# Editing a nanobody against Veg protein

The target is the Veg protein from Lactobacillales, and the binder is a nanobody (VHH). All structures and binding effects here are inferred by computation, not observed.

Target sequence: MPSTIDKIKSELTDNKGMPVTITTQLGRKKAKQQKGILKEVYPSVFIVELNDDTFVDRVSYSYTDVLTENIKLEFGDESVVE

Starting design: QVQLVESGGGLVQAGGTLKLSCAASGSTSSIDMMAWYRQAPGKQRELVASILDDRDIDYADSVKGRFTISKDNAENTLYLRMNSLKPEDTAVYYCKAVRWRRLRVTSYWGQGTQVTVSS

Predicted complex (target, then binder):
Amino acid sequence: MPSTIDKIKSELTDNKGMPVTITTQLGRKKAKQQKGILKEVYPSVFIVELNDDTFVDRVSYSYTDVLTENIKLEFGDESVVE
Amino acid sequence: QVQLVESGGGLVQAGGTLKLSCAASGSTSSIDMMAWYRQAPGKQRELVASILDDRDIDYADSVKGRFTISKDNAENTLYLRMNSLKPEDTAVYYCKAVRWRRLRVTSYWGQGTQVTVSS
């Protein structure tokens, strides 16, 4: 039976190369929002290439980071028409 | 939607034991992860224990070996058995349910139950 991690990996794999916005929780109602590209999907982590100010940086995130909401993923533009 | 109701909190002496329950109702078949969080006064809410896919369990280092998370799938009830309680375990304990769907996380929270550990 497919696990939750397998579902996340499959859906992220289908979206490799897509623009993504990462919202990172910094505590005490502080959050940082960064734009990037989903580059790689590995068994334990996925890689986002973040374009932050003057740098392009590759950052790894765990699937648990997503599930615990330490980070939030948003792909492409959100639509209010649904 | 999912509704979560915690129970089992109370006042207990250091070294004591409590068992928290979290009854889940509503659209529970699509829940991917359940967890216990706690929040002490003046502190941020912190993860205590989680169970992913009803099998993969993780604990915060501060409670490892003392707390046990479990789930009764027939009753859709999450448990936290807390042994060897310490004053620093004093907090409001919250139940959380998490659903992953279509590249999105949805979280549901209970109202919380107070645990007070006296020295």
């Amino acid at each position: 039976m497919p696990s939750t991690i397998d579902k996340i990996k499959s859906e992220l794999t289908d979206n490799k190369g897509m623009p993504v916005t990462i919202t990172t929780q910094l505590g005490r109602k502080k959050a940082k929002q960064q734009k990037g590209i989903l580059k790689e999907v590995y068994p334990s982590v996925f890689i986002v290439e973040l374009n932050d100010d003057t740098f392009v940086d590759r950052v790894s995130y765990s699937y648990t980071d997503v599930l615990t909401e330490n980070i939030k993923l948003e792909f492409g533009d959100e639509s209010v028409v649904e | 939607q999912v509704q979560l109701v915690e129970s089992g909190g109370g006042l207990v002496q250091a070294g004591g034991t409590l068992k928290l329950s979290c009854a889940a109702s509503g659209s529970t078949s699509s829940i991917d992860m359940m967890a216990w969080y706690r929040q002490a006064p003046g502190k941020q809410r912190e993860l205590v224990a989680s169970i992913l896919d009803d099998r993969d369990i993780d604990y915060a280092d501060s409670v490892k070996g003392r707390f046990t998370i479990s789930k009764d799938n027939a009753e859709n009830t999450l448990y936290l058995r807390m042994n060897s309680l310490k004053p620093e375990d004093t907090a409001v304990y919250y139940c959380k349910a998490v659903r992953w769907r279509r590249l999105r996380v949805t979280s549901y929270w209970g109202q919380g139950t107070q645990v007070t550990v006296s020295s």

Numbering runs sequentially along each chain, without an antibody scheme.

At the start, binder D32 in CDR1 and L52 and D53 in CDR2 meet the target helix around T4. CDR3 residues W100 and L103 lie further along, at target E11. Binder M33, V98 and V105 cover the target's helical V66–T68 stretch, while binder K96 and S107 engage the loop residue E69 beside it.

Each candidate is made from, and compared with, the best design so far, called the template.

## 1. V105T

Under V105T, the interface is predicted to become stronger. In CDR3, valine packs against target V66 and E69. Threonine, similar in shape, keeps that packing and adds a hydrogen bond to E69. A hydroxyl likely suits this spot where a nonpolar patch meets a carboxylate. The candidate becomes the template.

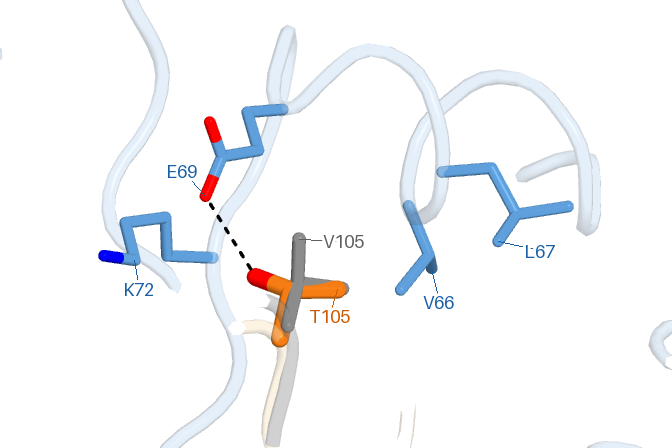
V105T near target V66, L67, E69 and K72, with the old side chain gray, the new one orange and target residues blue. These views use one predicted model apiece and draw its polar contacts as dashes; some don't hold up in repeat predictions, and the text doesn't count them.

## 2. V98I

The V98I variant probably binds much less strongly. CDR3's valine only grazes target L67, and isoleucine packs against it. However, binder M33 loses L67 and T105 stops packing on target E69, so the extra carbon may displace its neighbors. The template keeps valine.

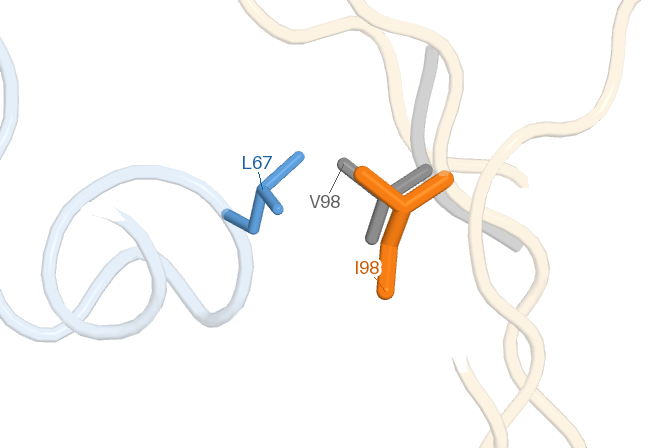
V98I beside target L67.

## 3. L52I and T105V

The model suggests that L52I with T105V leaves affinity far lower than before. In CDR2, isoleucine retains leucine's contacts with target T4 and L67 but loses I5. In CDR3, valine gives up the hydrogen bond to target E69. Binder K96 also loses its bond to the target T68 backbone, though V98 gains packing on L67. Undoing the first edit plausibly explains part of the drop. Neither edit is kept.

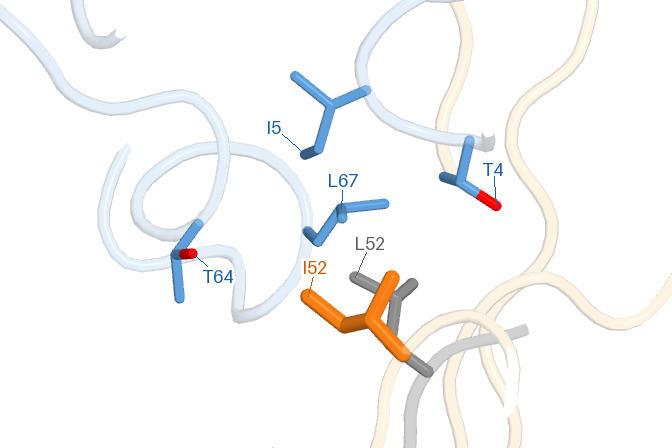
L52I among target T4, I5, T64 and L67.

## 4. D53N and S107T

Under D53N and S107T, the interface is expected to become much weaker. No reliable pose emerges. In the template, CDR2's D53 hydrogen-bonds to target T4 and its backbone, and CDR3's S107 to target E69. Aspartate may suit the start of a helix better than a neutral amide, but the edits cannot be separated. Both are dropped.

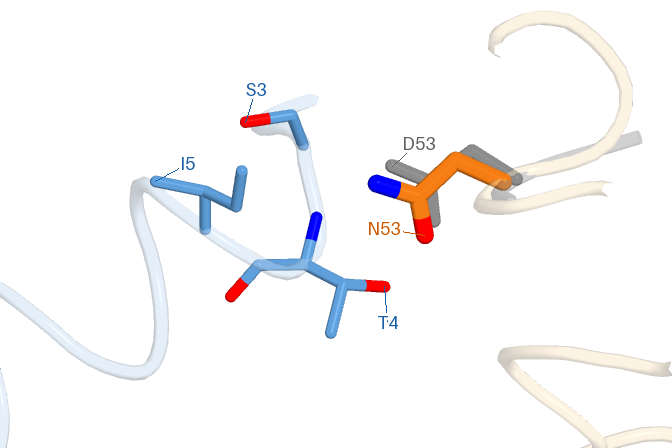
D53N near target S3, T4 and I5, laid onto the template's pose.

## 5. L52W and R102I

The variant with L52W and R102I probably binds far less strongly. The model cannot place it with confidence. CDR2's L52 sits against target T4, I5 and L67, where tryptophan may be too bulky. Isoleucine in CDR3 also removes a positive charge that brushes target E11. Either could matter, and the template stands.

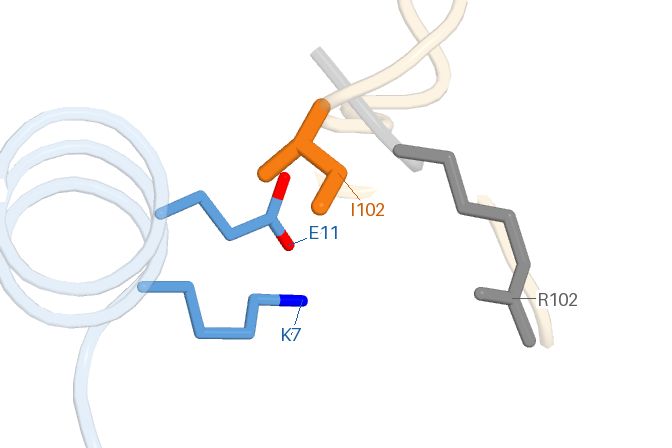
R102I near target K7 and E11, laid onto the template's pose.

## 6. D32T and S107N

The model suggests that D32T with S107N lowers affinity sharply. The binding pose is uncertain. Threonine in CDR1 cannot reproduce D32's salt bridge with target K7, and asparagine in CDR3 lengthens the side chain that bonds to target E69. Their shares are unknown, and neither is retained.

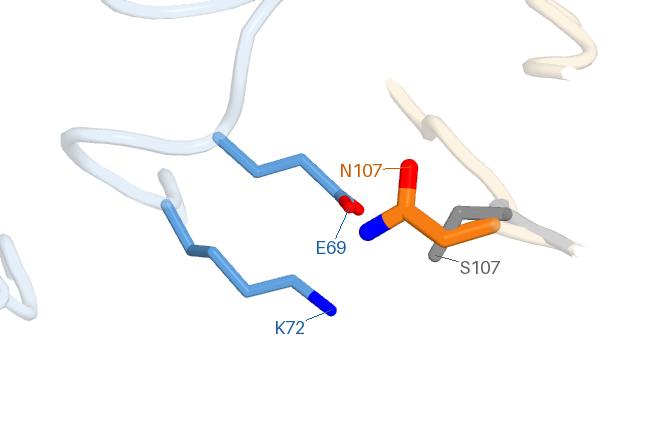
S107N near target E69 and K72, laid onto the template's pose.

## 7. M33L and S107G

Under M33L and S107G, the computed interface becomes stronger. CDR1's methionine packs on target L67 and T68, which leucine only skims. Glycine in CDR3 gives up serine's hydrogen bond to target E69. Elsewhere, binder W100 gains target L73, while binder L52 loses target T4. The edited residues' contacts do not explain the gain, though CDR3 may settle better. Both edits enter the template, with neither credited alone.

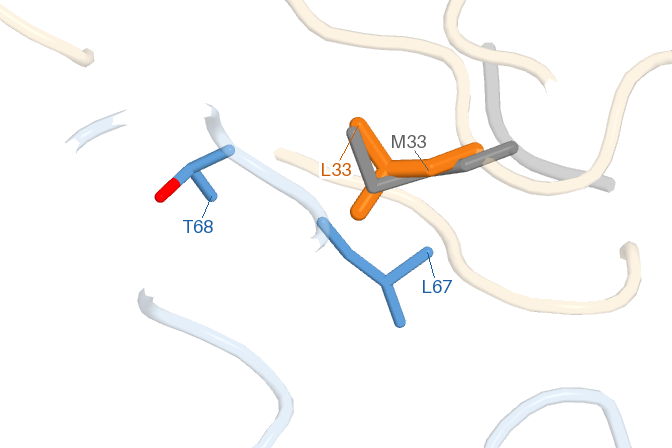
M33L beside target L67 and T68.

## 8. L33Y and D53R

The variant with L33Y and D53R probably binds much more weakly. It finds no dependable pose. Tyrosine puts a ring in CDR1 where leucine skims target L67 and T68. Arginine reverses the charge of the CDR2 residue bonded to target T4. Crowding or lost hydrogen bonds could be responsible. Both edits are discarded.

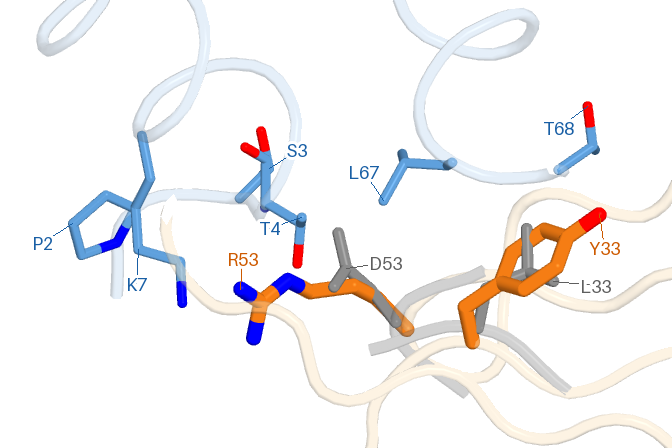
D53R and L33Y near target P2, S3, T4, K7, L67 and T68, laid onto the template's pose.

## 9. R104F

The model suggests that R104F leaves affinity far lower. No trustworthy pose results. CDR3's R104 makes only glancing contact with target E74, so contacts explain little. Its charge may attract that glutamate, or its flexibility may suit the loop. Arginine stays.

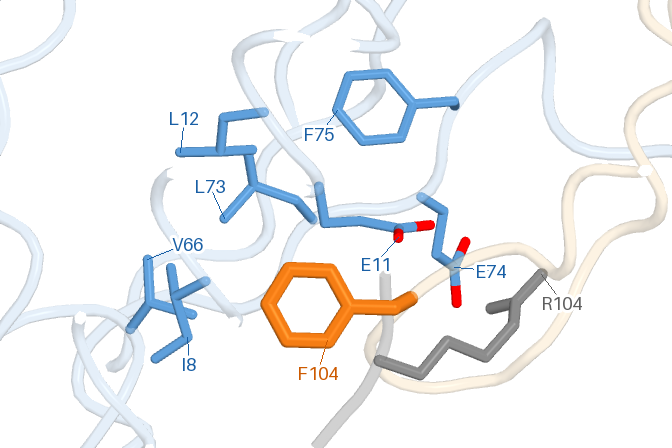
R104F with target I8, E11, L12, V66, L73, E74 and F75.

## 10. L103A

Under L103A, the interface is predicted to weaken. This CDR3 leucine packs against target E11, N15 and F75. Alanine keeps the backbone hydrogen bond to E11 and the F75 contact but loses the remaining packing, apparently for lack of reach. Binder L52 regains target T4, yet the template keeps L103.

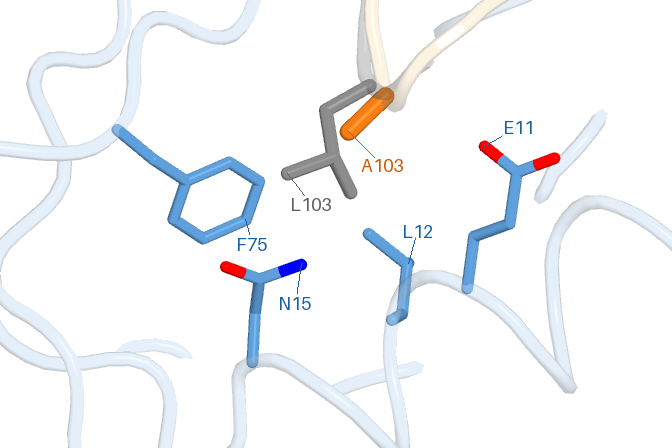
L103A among target E11, L12, N15 and F75.

## 11. R104Y

The R104Y variant probably binds far less strongly. Tyrosine trades arginine's light touch on target E74 for one on L73. Binder W100 loses L73, while binder L52 regains target T4. Both aromatics tried at this CDR3 position fare poorly, suggesting a preference for a flexible, positive side chain. The template is unchanged.

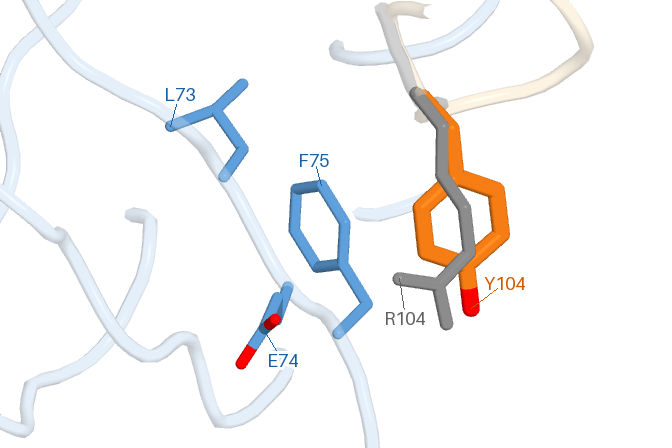
R104Y beside target L73, E74 and F75.

## 12. G107Y

The model suggests that G107Y greatly reduces affinity. Where CDR3's glycine hardly reaches target E69, tyrosine packs on it and hydrogen-bonds to the target V66 backbone. Binder L52, V98 and W100 pick up contacts too. But binder T105 loses V66 and its E69 hydrogen bond, and L52 loses target L67. The ring seems to pry apart a better arrangement. Glycine remains.

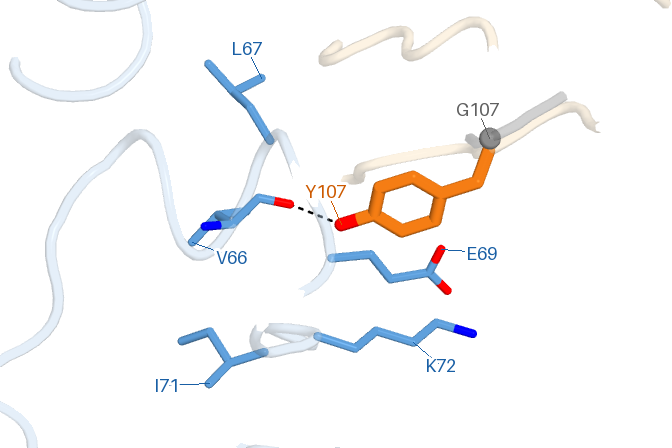
G107Y among target V66, L67, E69, I71 and K72.

## 13. K96T and V98I

Under K96T and V98I, the interface is expected to weaken greatly. The candidate has no convincing pose. Both edits lie in CDR3. Threonine lacks the charge and reach behind K96's salt bridge with target E69 and hydrogen bond to the T68 backbone. V98I, beside target L67, already fared poorly alone, so the cost of K96T is unclear. Neither carries forward.

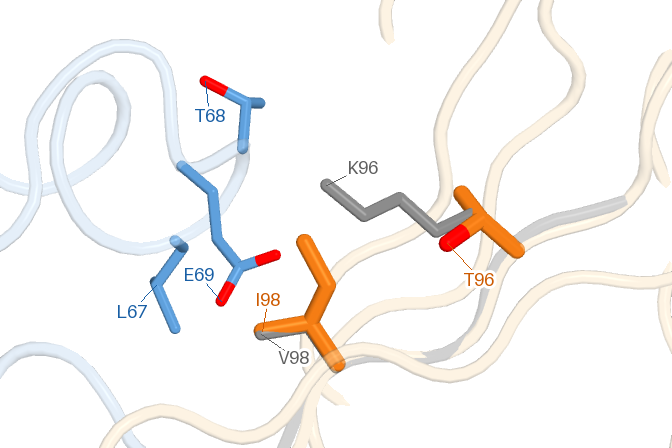
K96T and V98I near target L67, T68 and E69, laid onto the template's pose.

## 14. D32N and R101K

The variant with D32N and R101K probably binds about as strongly as the template. In CDR1, asparagine keeps the hydrogen bond and packing at target T4 but loses the K7 salt bridge. In CDR3, lysine drops arginine's faint contact with target E11. The salt bridge looks dispensable, unless the edits offset each other. The template is retained.

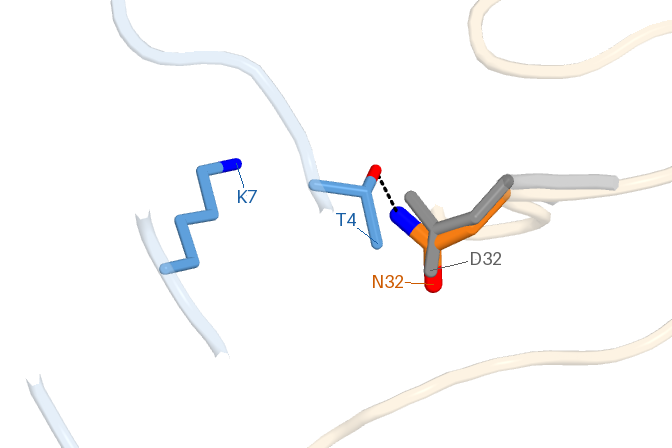
D32N beside target T4 and K7.

## 15. L103W

The model suggests that L103W leaves affinity much lower than before. The pose cannot be assigned confidently. Tryptophan may overfill the space CDR3's leucine occupies among target E11, N15 and F75. Since alanine also fared worse, a medium size appears to fit best. Leucine stays.

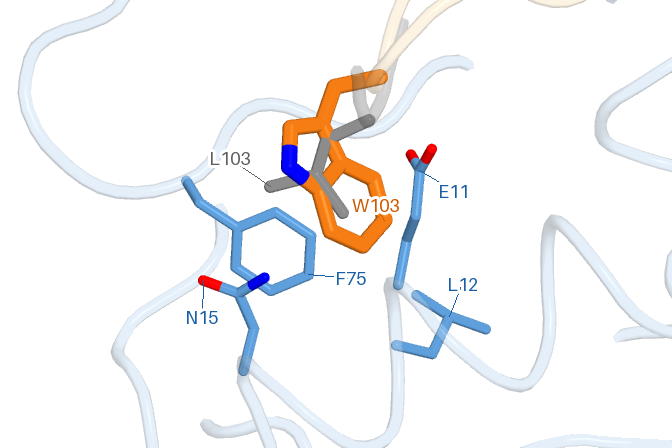
L103W among target E11, L12, N15 and F75.

## 16. R55N and R101K

Under R55N and R101K, the modelled interface becomes much weaker. CDR2's R55 grazes target S3 and CDR3's R101 grazes target E11, while neither replacement holds a lasting contact. Binder L52 loses target L67, and binder W100 loses target L73. R101K was tolerated alongside D32N, which casts suspicion on R55N without isolating it. Both are set aside.

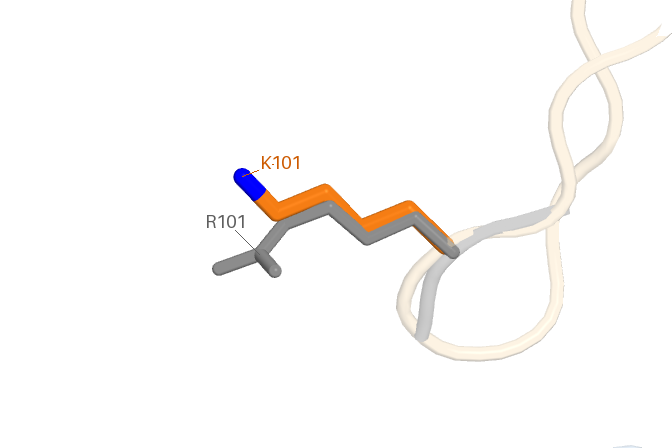
R101K, with no target residue close enough to draw.

## The final design

Candidate 7 is the best overall, carrying V105T, M33L and S107G. It is predicted to bind far better than the starting design, with a confidently modelled interface.

Final sequence: QVQLVESGGGLVQAGGTLKLSCAASGSTSSIDLMAWYRQAPGKQRELVASILDDRDIDYADSVKGRFTISKDNAENTLYLRMNSLKPEDTAVYYCKAVRWRRLRTTGYWGQGTQVTVSS

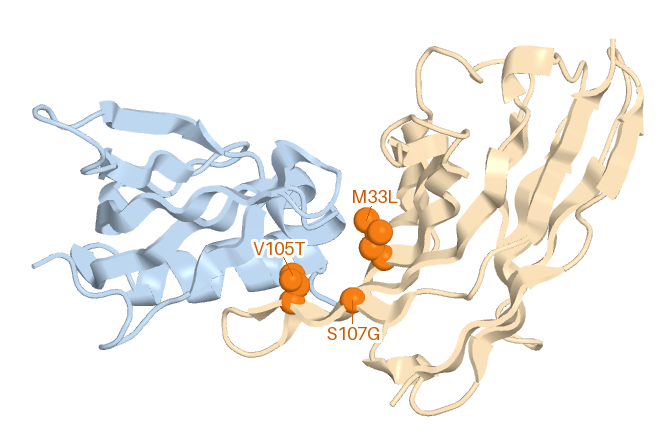
The final complex, with the target pale blue, the binder pale orange and side chains that differ from the start as orange spheres.

## What the target wants

The predictions favor a CDR3 that combines close packing with well-placed polar groups. Binder W100 spreads over target I8, E11, V66 and L73, and a medium hydrophobic residue at binder 103 fits against target N15 and F75. Target E69 is served by a positive charge at binder 96 and a small hydroxyl-bearing side chain at 105.

Near target T4, the favored design keeps leucine at binder 52, aspartate at 53 and a hydrogen-bonding residue at 32, where charge seems optional. Leucine at binder 33 and glycine at 107 are favored as a pair.

The predictions argue against enlarging binder 98, shrinking 103 to alanine, or placing aromatics at 103, 104 or 107. Added contacts can displace more useful ones, and even a residue that scarcely meets the target, such as binder R104, can be costly to replace.